User: An arginine sits on a helix of sulfiredoxin, just past a pair of glycines, at the site where a 73-residue minibinder is modelled.

The target sequence is: MANKKTEDTSTSIHSGHIQDVHTMPMKYLIRPFPSELDQNKVKSLMETLEDKELESSVPPIDVLWIKGREGGDYFYSFGGCHRYEAHKVLSRENIKVKLVRGNQEMLRTYLGASTPNLK

The starting binder is: MKLRMALINFEGKEYLFVVYIDKNGEERIVLIDMDRPNEAIELYEDFTEKDIKKIVEIAKKEKGGEVVEYDLD

Folding the sequences together gives this model.
């Protein structure tokens, strides 16, 4: 379950407010597609994540948040494979995400006819 | 640069759902509020203002309801 805090005064470099950044447990992320990883990029991100002065420079990954028809929460991640892998290798419990609220129609742009009927 | 775009109605508001591969090779998801398209500030990291205006105009013209693919050169 994502920790939902309102960050109306966030330190985002964007003056817009169309994104909503949270920290969430990695175990809730659904990644339906295999990743093509550059291990040098993964190692570089791991080094950045372990540096207290640079960790905050790692951008949140994009996550499509879909509410199912019976109220379930589903968090789909399609990009950010190197950041995801770096967190996984470092055994991080949580990851910074940009939650993009979505629906079945948006999910279908990724999964096509294979889009599940989410509960 | 190739984009996938779809006009989506979410909670009574029209959004443009944009998916693209950014300069770092990462797939990005952005929602553009069609009532306030100039507030899509995170796109400025990867697109010029001219490109963003073009994207919005294409979306308004192509309103087929499904995914539109577009190649920004």
């Amino acid at each position: 379950m994502a920790n939902k805090k309102t960050e109306d005064t966030s330190t985002s470099i964007h003056s817009g407010h169309i994104q909503d950044v949270h920290t969430m447990p990695m175990k809730y992320l659904i990644r339906p597609f295999p990743s093509e990883l550059d291990q040098n990029k993964v190692k570089s991100l791991m080094e950045t994540l372990e540096d207290k002065e640079l960790e905050s420079s790692v951008p949140p990954i994009d996550v499509l948040w879909i509410k199912g028809r019976e109220g379930g929460d589903y968090f789909y991640s399609f990009g950010g494979c190197h950041r995801y892998e770096a967190h996984k290798v470092l055994s991080r419990e949580n990851i910074k995400v940009k939650l993009v609220r979505g629906n079945q129609e948006m999910l279908r742009t990724y999964l096509g006819a294979s889009t599940p009927n989410l509960k | 640069m190739k984009l996938r775009m779809a006009l989506i109605n979410f909670e009574g508001k029209e959004y443009l759902f944009v998916v693209y591969i950014d300069k770092n090779g990462e797939e990005r998801i952005v929602l553009i509020d069609m009532d306030r398209p100039n507030e899509a500030i995170e796109l400025y990291e990867d697109f010029t203002e001219k490109d963003i205006k073009k994207i919005v105009e294409i979306a308004k013209k192509e309103k087929g309801g499904e995914v539109v693919e577009y190649d920004l050169d």

How are mutations to this binder judged?

Advisor: Every structure and outcome is computed, with no lab measurement behind it. Each mutant is compared with the parent, the best design up to that point.

User: Take E26T with E42H. Binder Glu26 forms a salt bridge with that arginine, Arg83, and a hydrogen bond to the target's Gly80 backbone. Binder Glu42 pairs with target Lys98. Is this a predicted improvement?

Advisor: No, a large step backward, with no reliable docking. Both mutations remove a negative charge facing a positive one, so either could be responsible.

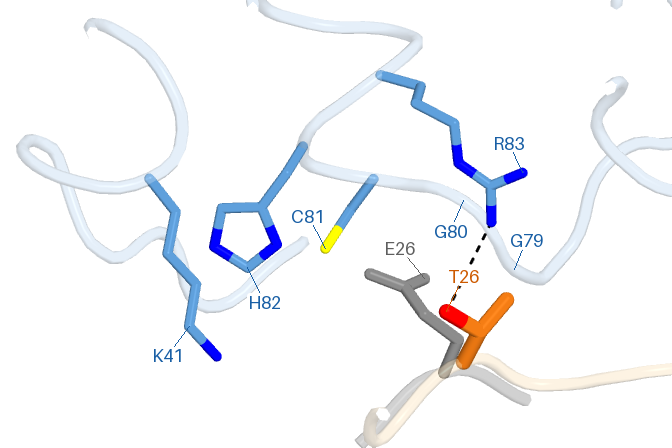
E26T near target Gly80 and Arg83, with the old side chain gray, the new one orange and target residues blue. The close-ups each come from a single predicted structure, whose polar contacts are dashed; a bond that most other predictions lack is treated as absent in the text.

User: Next come L7F, E27D, I41R and E42Q. Binder Leu7 grazes target Glu105, and Glu27 the target's Phe78 region. Binder Ile41 and Glu42 meet target His14 and Lys98. Do these strengthen or weaken the modelled complex?

Advisor: They weaken it, leaving the pose uncertain. Losing the charge opposite Lys98 may contribute, but the effects cannot be separated.

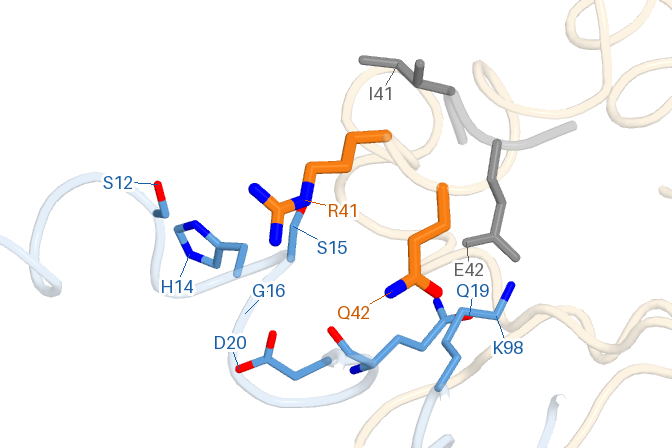
E42Q and I41R near target His14, Gln19 and Lys98.

User: What do A6N, V19I, E27S and L43E do to predicted affinity? Binder Val19 rests on target Tyr110, Glu27 only brushes the target, and Ala6 and Leu43 have no lasting contact.

Advisor: They raise it, and this becomes the parent. Asn6 and Ile19 reach target Thr109, Ser27 lies against target Phe78, and Glu43 hydrogen-bonds to target Gln19. Broader coverage plausibly outweighs the loss of binder Glu42's salt bridge and Ile29's backbone bond, both to target Lys98.

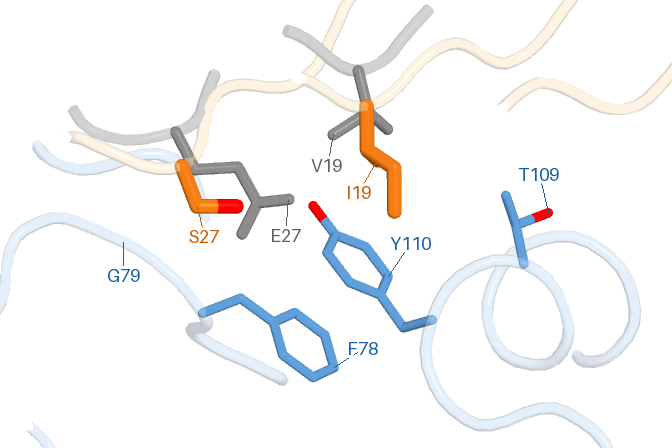
E27S and V19I beside target Phe78, Thr109 and Tyr110.

User: Binder Ile19 covers target Thr109 and Tyr110, while binder Glu39 has no regular partner. Label the prediction for I19L with E39Q: beneficial, detrimental or neutral?

Advisor: Detrimental. Leu19 touches the same residues and Gln39 stays free, so the contacts don't explain it. Isoleucine's branching may suit the strand better, or the lost charge may matter.

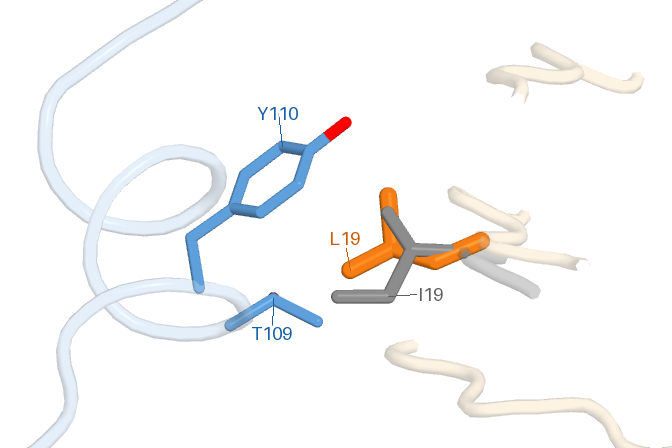
I19L beside target Thr109 and Tyr110.

User: Consider Y15K, F17Y, R36Y and E43D. Binder Tyr15 touches target Ile18, and Phe17 sits among the target's Leu64, Met106, Thr109 and Tyr110. Binder Glu43 bonds to target Gln19, and Arg36 is free. Are they predicted to improve on the parent?

Advisor: No, they fall far behind, without a credible pose. Burying a hydroxyl in Phe17's largely nonpolar surroundings is one possible cost.

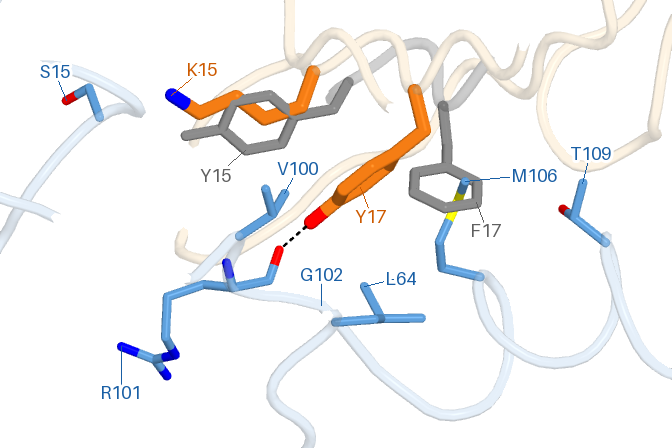
F17Y and Y15K with target Leu64, Val100 and Met106.

User: Now I8T, F10D, I29H and E39V. Binder Ile8 and Phe10 flank target Met106. Binder Ile29 lies on the target's Asp62, Val100 and Tyr110, and Glu39 is free. Is the modelled complex stronger or weaker?

Advisor: Much weaker, and the binder finds no convincing placement. Several hydrophobic contacts turn polar together, so the culprit is unclear.

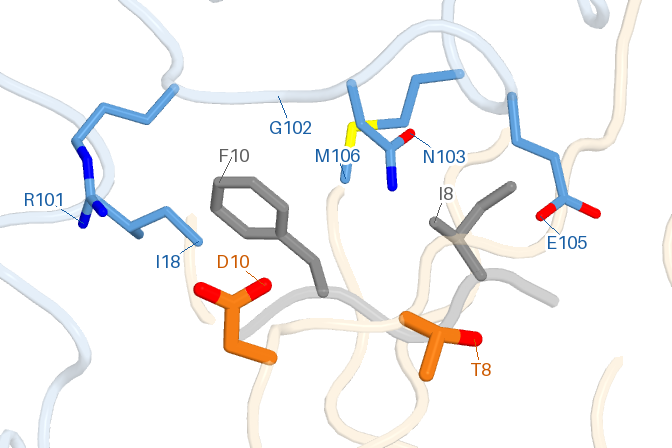
F10D and I8T, laid onto the parent's pose, near target Arg101, Glu105 and Met106.

User: How does F17L alone affect predicted affinity? It replaces the binder ring set against target Leu64, Met106, Thr109 and Tyr110.

Advisor: It lowers it. The binder adopts another pose, with Leu17 on target Trp65 and Phe75. Being hydrophobic seems insufficient here, and the ring's size and flat shape probably hold the original arrangement.

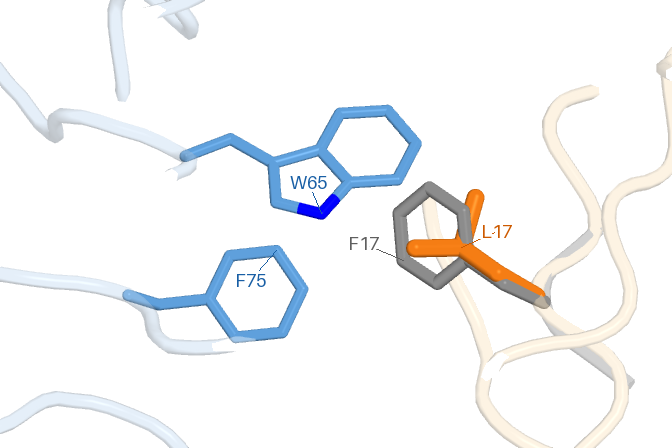
F17L near target Trp65 and Phe75, with the old binder laid onto the new pose.

User: Which label fits the prediction for E26F, S27D, E66M and V67L? Binder Glu26, Ser27 and Val67 meet target Arg83, Phe78 and Thr109 respectively, and Glu66 is unengaged.

Advisor: Strongly detrimental, with no dependable pose. Phenylalanine cannot replace the salt bridge, a likely contributor.

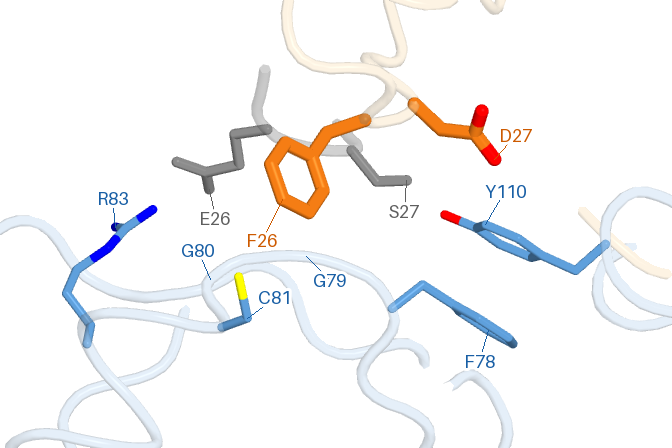
E26F and S27D, laid onto the parent's pose, near target Phe78 and Arg83.

User: M5L, N6V, E26K and S27Q alter the free binder Met5, along with Asn6, Glu26 and Ser27, which meet target Thr109, Arg83 and Phe78. Is an improvement expected?

Advisor: No, a big step back, and the docking is unresolved. Lys26 would face Arg83 with a like charge, though the other mutations could add to the damage.

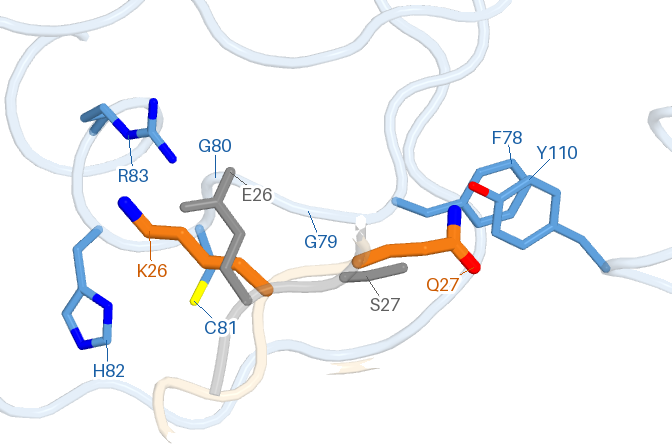
E26K and S27Q, laid onto the parent's pose, near target Phe78, Gly80 and Arg83.

User: Binder Asn9 makes a backbone hydrogen bond to target Asn103. Does N9R strengthen or weaken the predicted complex?

Advisor: Neither, so the parent stays. Arg9 keeps the bond, presumably because it needs no particular side chain.

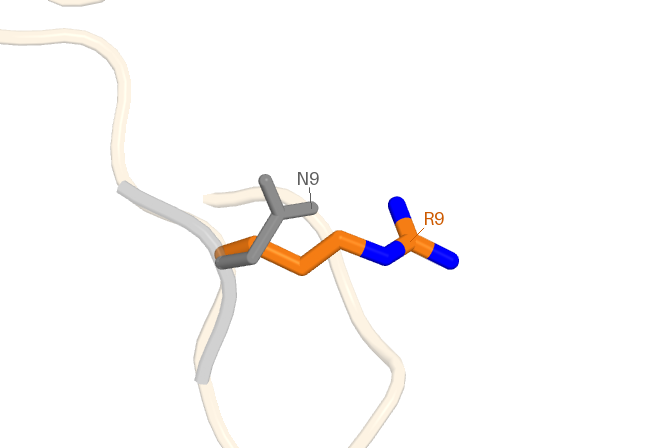
N9R, with no target residue close enough to draw.

User: Binder Gly65, in a loop, has a backbone hydrogen bond to target Arg108. What does G65E do to predicted affinity?

Advisor: It lowers it sharply. Glu65 makes no lasting contact, and binder Glu26 stops packing on target Gly79. Glycine allows backbone angles that other residues resist, so the loop may need that freedom more than a charge near Arg108.

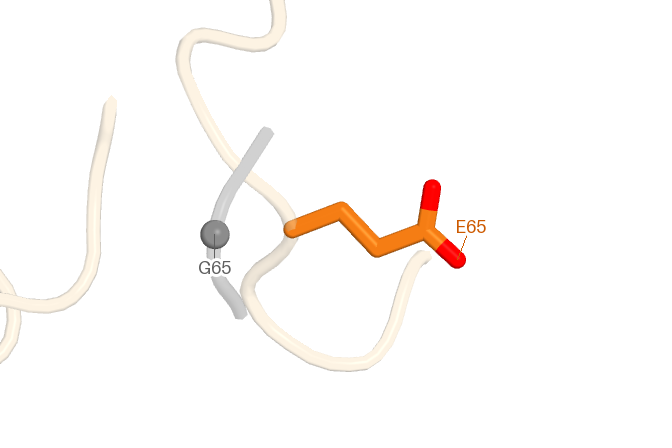
G65E, with the old binder laid onto the new pose and no target residue close enough to draw.

User: How would you label the prediction for E26R, R28I, R36H and E66P? Binder Glu26 and Arg28 form salt bridges with target Arg83 and Asp62, while Arg36 and Glu66 are free.

Advisor: Heavily detrimental, and no trustworthy pose emerges. Both bridges become impossible, and proline may also constrain the loop beside binder Gly65.

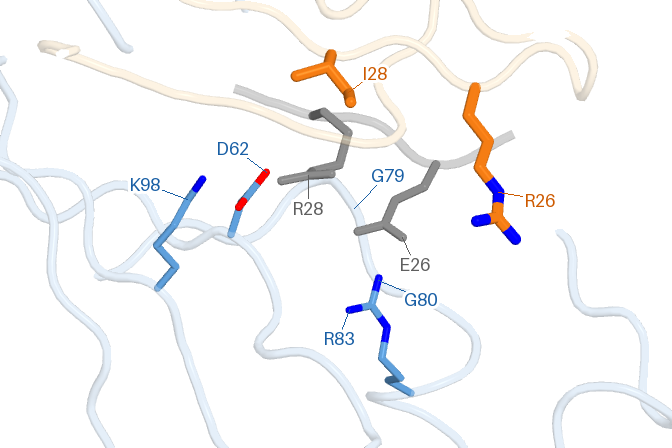
E26R and R28I, laid onto the parent's pose, near target Asp62, Arg83 and Lys98.

User: Binder Val67 leans on target Thr109. Is V67I predicted to beat the parent?

Advisor: Yes, and it takes over as parent. Ile67 covers target Arg108 as well as Thr109, although binder Arg28, Ile29 and Leu31 each lose some packing. The extra methyl group probably extends its reach along the target helix.

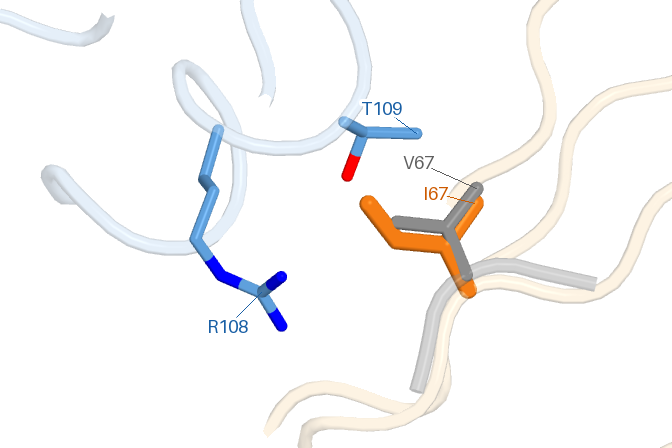
V67I against target Arg108 and Thr109.

User: Next are R4H, N6V, E11L and E26N. Binder Arg4 bonds to target Thr109's backbone, and Asn6 to the target's Glu105 and Thr109. Binder Glu11 and Glu26 pair with target Arg101 and Arg83. Do these strengthen or weaken the modelled complex?

Advisor: They weaken it greatly, leaving no clear pose. Stripping so many polar partners together is the likely cause.

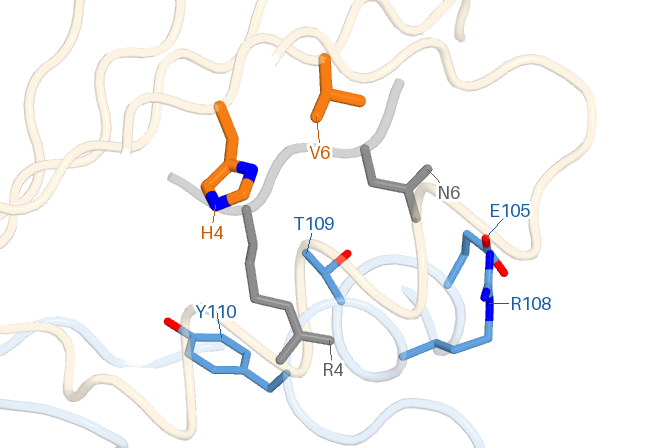
N6V and R4H, laid onto the parent's pose, near target Glu105 and Thr109.

User: What do I29H and R36N do to expected affinity? Binder Ile29 packs on target Asp62 and Val100 and bonds to Asp62 through its backbone. Binder Arg36 is free.

Advisor: They raise it, giving a new parent. His29 keeps those contacts, adds target Val63, Leu64 and Tyr110, and hydrogen-bonds to Tyr110. Binder Arg28 and Leu31 regain packing. Asn36 stays free, so a ring that both packs and bonds is the likelier cause, though it is not isolated. The earlier setback that included I29H may therefore reflect its companions.

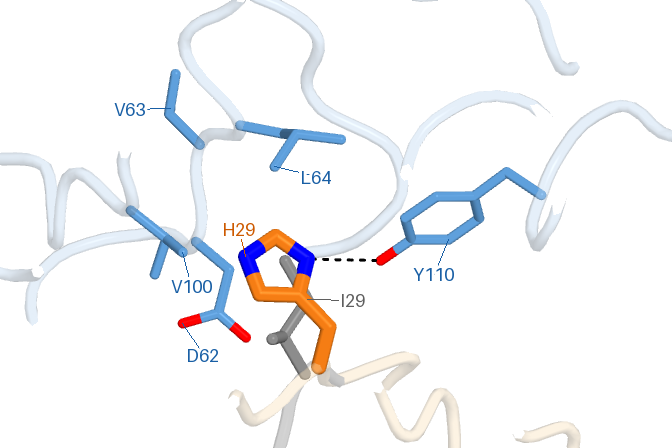
I29H among target Asp62, Val63, Leu64, Val100 and Tyr110.

User: Choose a label for the predicted effect of I8V, E26Q, S27Q and Y44E. Binder Ile8 touches target Glu105 and Met106, Glu26 holds the target's Gly80 and Arg83, and Ser27 skims the surface. Binder Tyr44 bonds to target Gln19 and Lys98.

Advisor: Severely detrimental. Val8 keeps its partners and Gln27 reaches target Tyr110, but binder His29 stops packing there. Gln26 makes only a hydrogen bond to Arg83, Glu44 loses contact, and binder Glu43 drops its salt bridge to Lys98. A neutral amide may be a poor substitute at position 26, though the losses are spread widely.

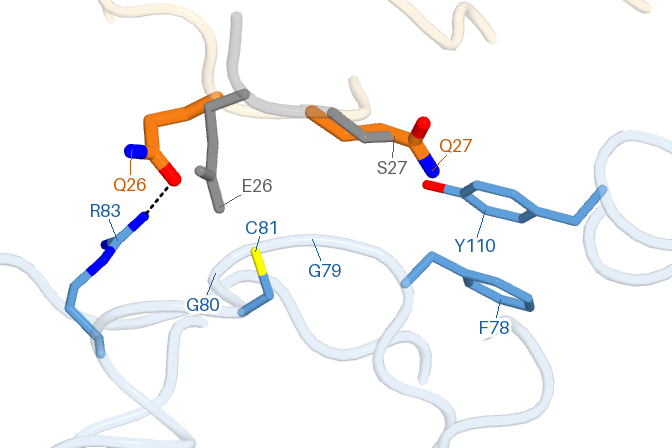
E26Q and S27Q near target Phe78, Arg83 and Tyr110.

User: Take N9I, V30M, D35E and E42K. Binder Asn9 has its backbone bond to target Asn103, and Val30, Asp35 and Glu42 have no lasting contact in this parent. Is this a predicted improvement?

Advisor: Yes, and all four carry forward. Ile9 keeps the bond and the others stay off the target, so the contacts offer no explanation. Isoleucine's preference for strands might help.

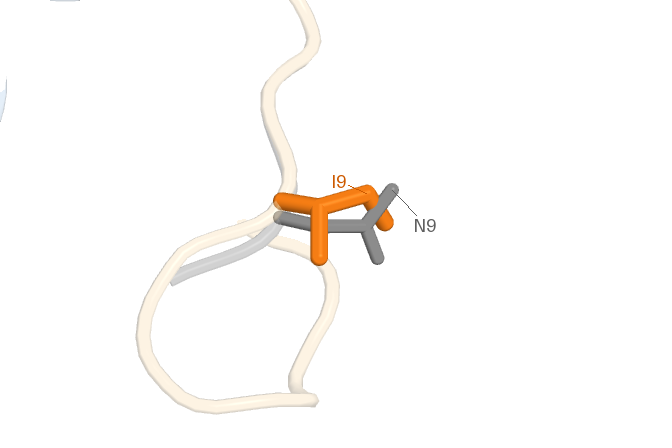
N9I, with no target residue close enough to draw.

User: Binder Phe10 packs on the target's Ile18, Arg101, Gly102, Asn103 and Met106. Does F10D strengthen or weaken the modelled complex?

Advisor: It weakens it. Asp10 merely brushes Asn103. Binder Ile9 loses its backbone bond, Glu11 its salt bridge to target Arg101, and Leu31 its contact with target Ile18. The ring apparently anchors its neighbours, which a small charged group cannot do.

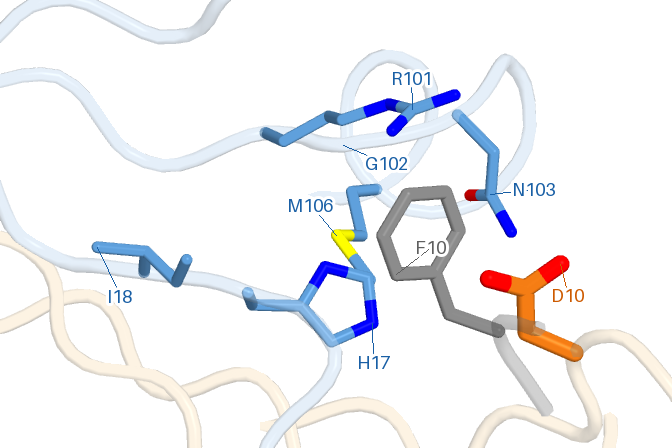
F10D near target Ile18, Arg101, Asn103 and Met106.

User: Which design comes out best?

Advisor: The one carrying A6N, N9I, V19I, E27S, I29H, V30M, D35E, R36N, E42K, L43E and V67I. It is predicted to be far better than the start, with a confidently modelled interface.

Its sequence is: MKLRMNLIIFEGKEYLFVIYIDKNGESRHMLIDMENPNEAIKEYEDFTEKDIKKIVEIAKKEKGGEIVEYDLD

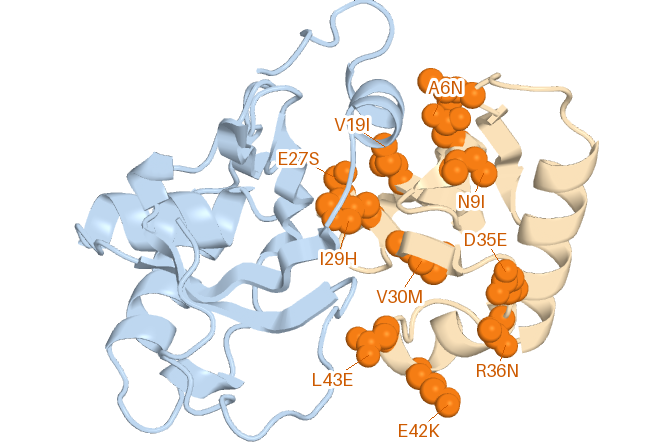
The final complex, with the target pale blue, the binder pale orange and side chains that differ from the start as orange spheres.

User: What does this target want from a binder?

Advisor: The predictions favor a hydrophobic centre around target Met106, Thr109 and Tyr110. Phenylalanine at binder positions 10 and 17 and isoleucine at 67 have support from single mutations, as does glycine at 65. Binder Ile8, Ile19 and Leu31 complete the packing, while His29 combines packing with a hydrogen bond to Tyr110.

Around that centre they favor matched polar groups. Binder Glu26 faces target Arg83, and every mutant replacing it fares far worse, though always with other mutations present. Binder Arg28, Glu11 and Glu43 pair with target Asp62, Arg101 and Lys98. Binder Arg4 and Asn6 hydrogen-bond to the target helix, and position 9, which bonds through its backbone, tolerates varied side chains.

The predictions argue against giving up either aromatic ring, putting glutamate in place of Gly65, or removing or reversing the negative charge opposite Arg83.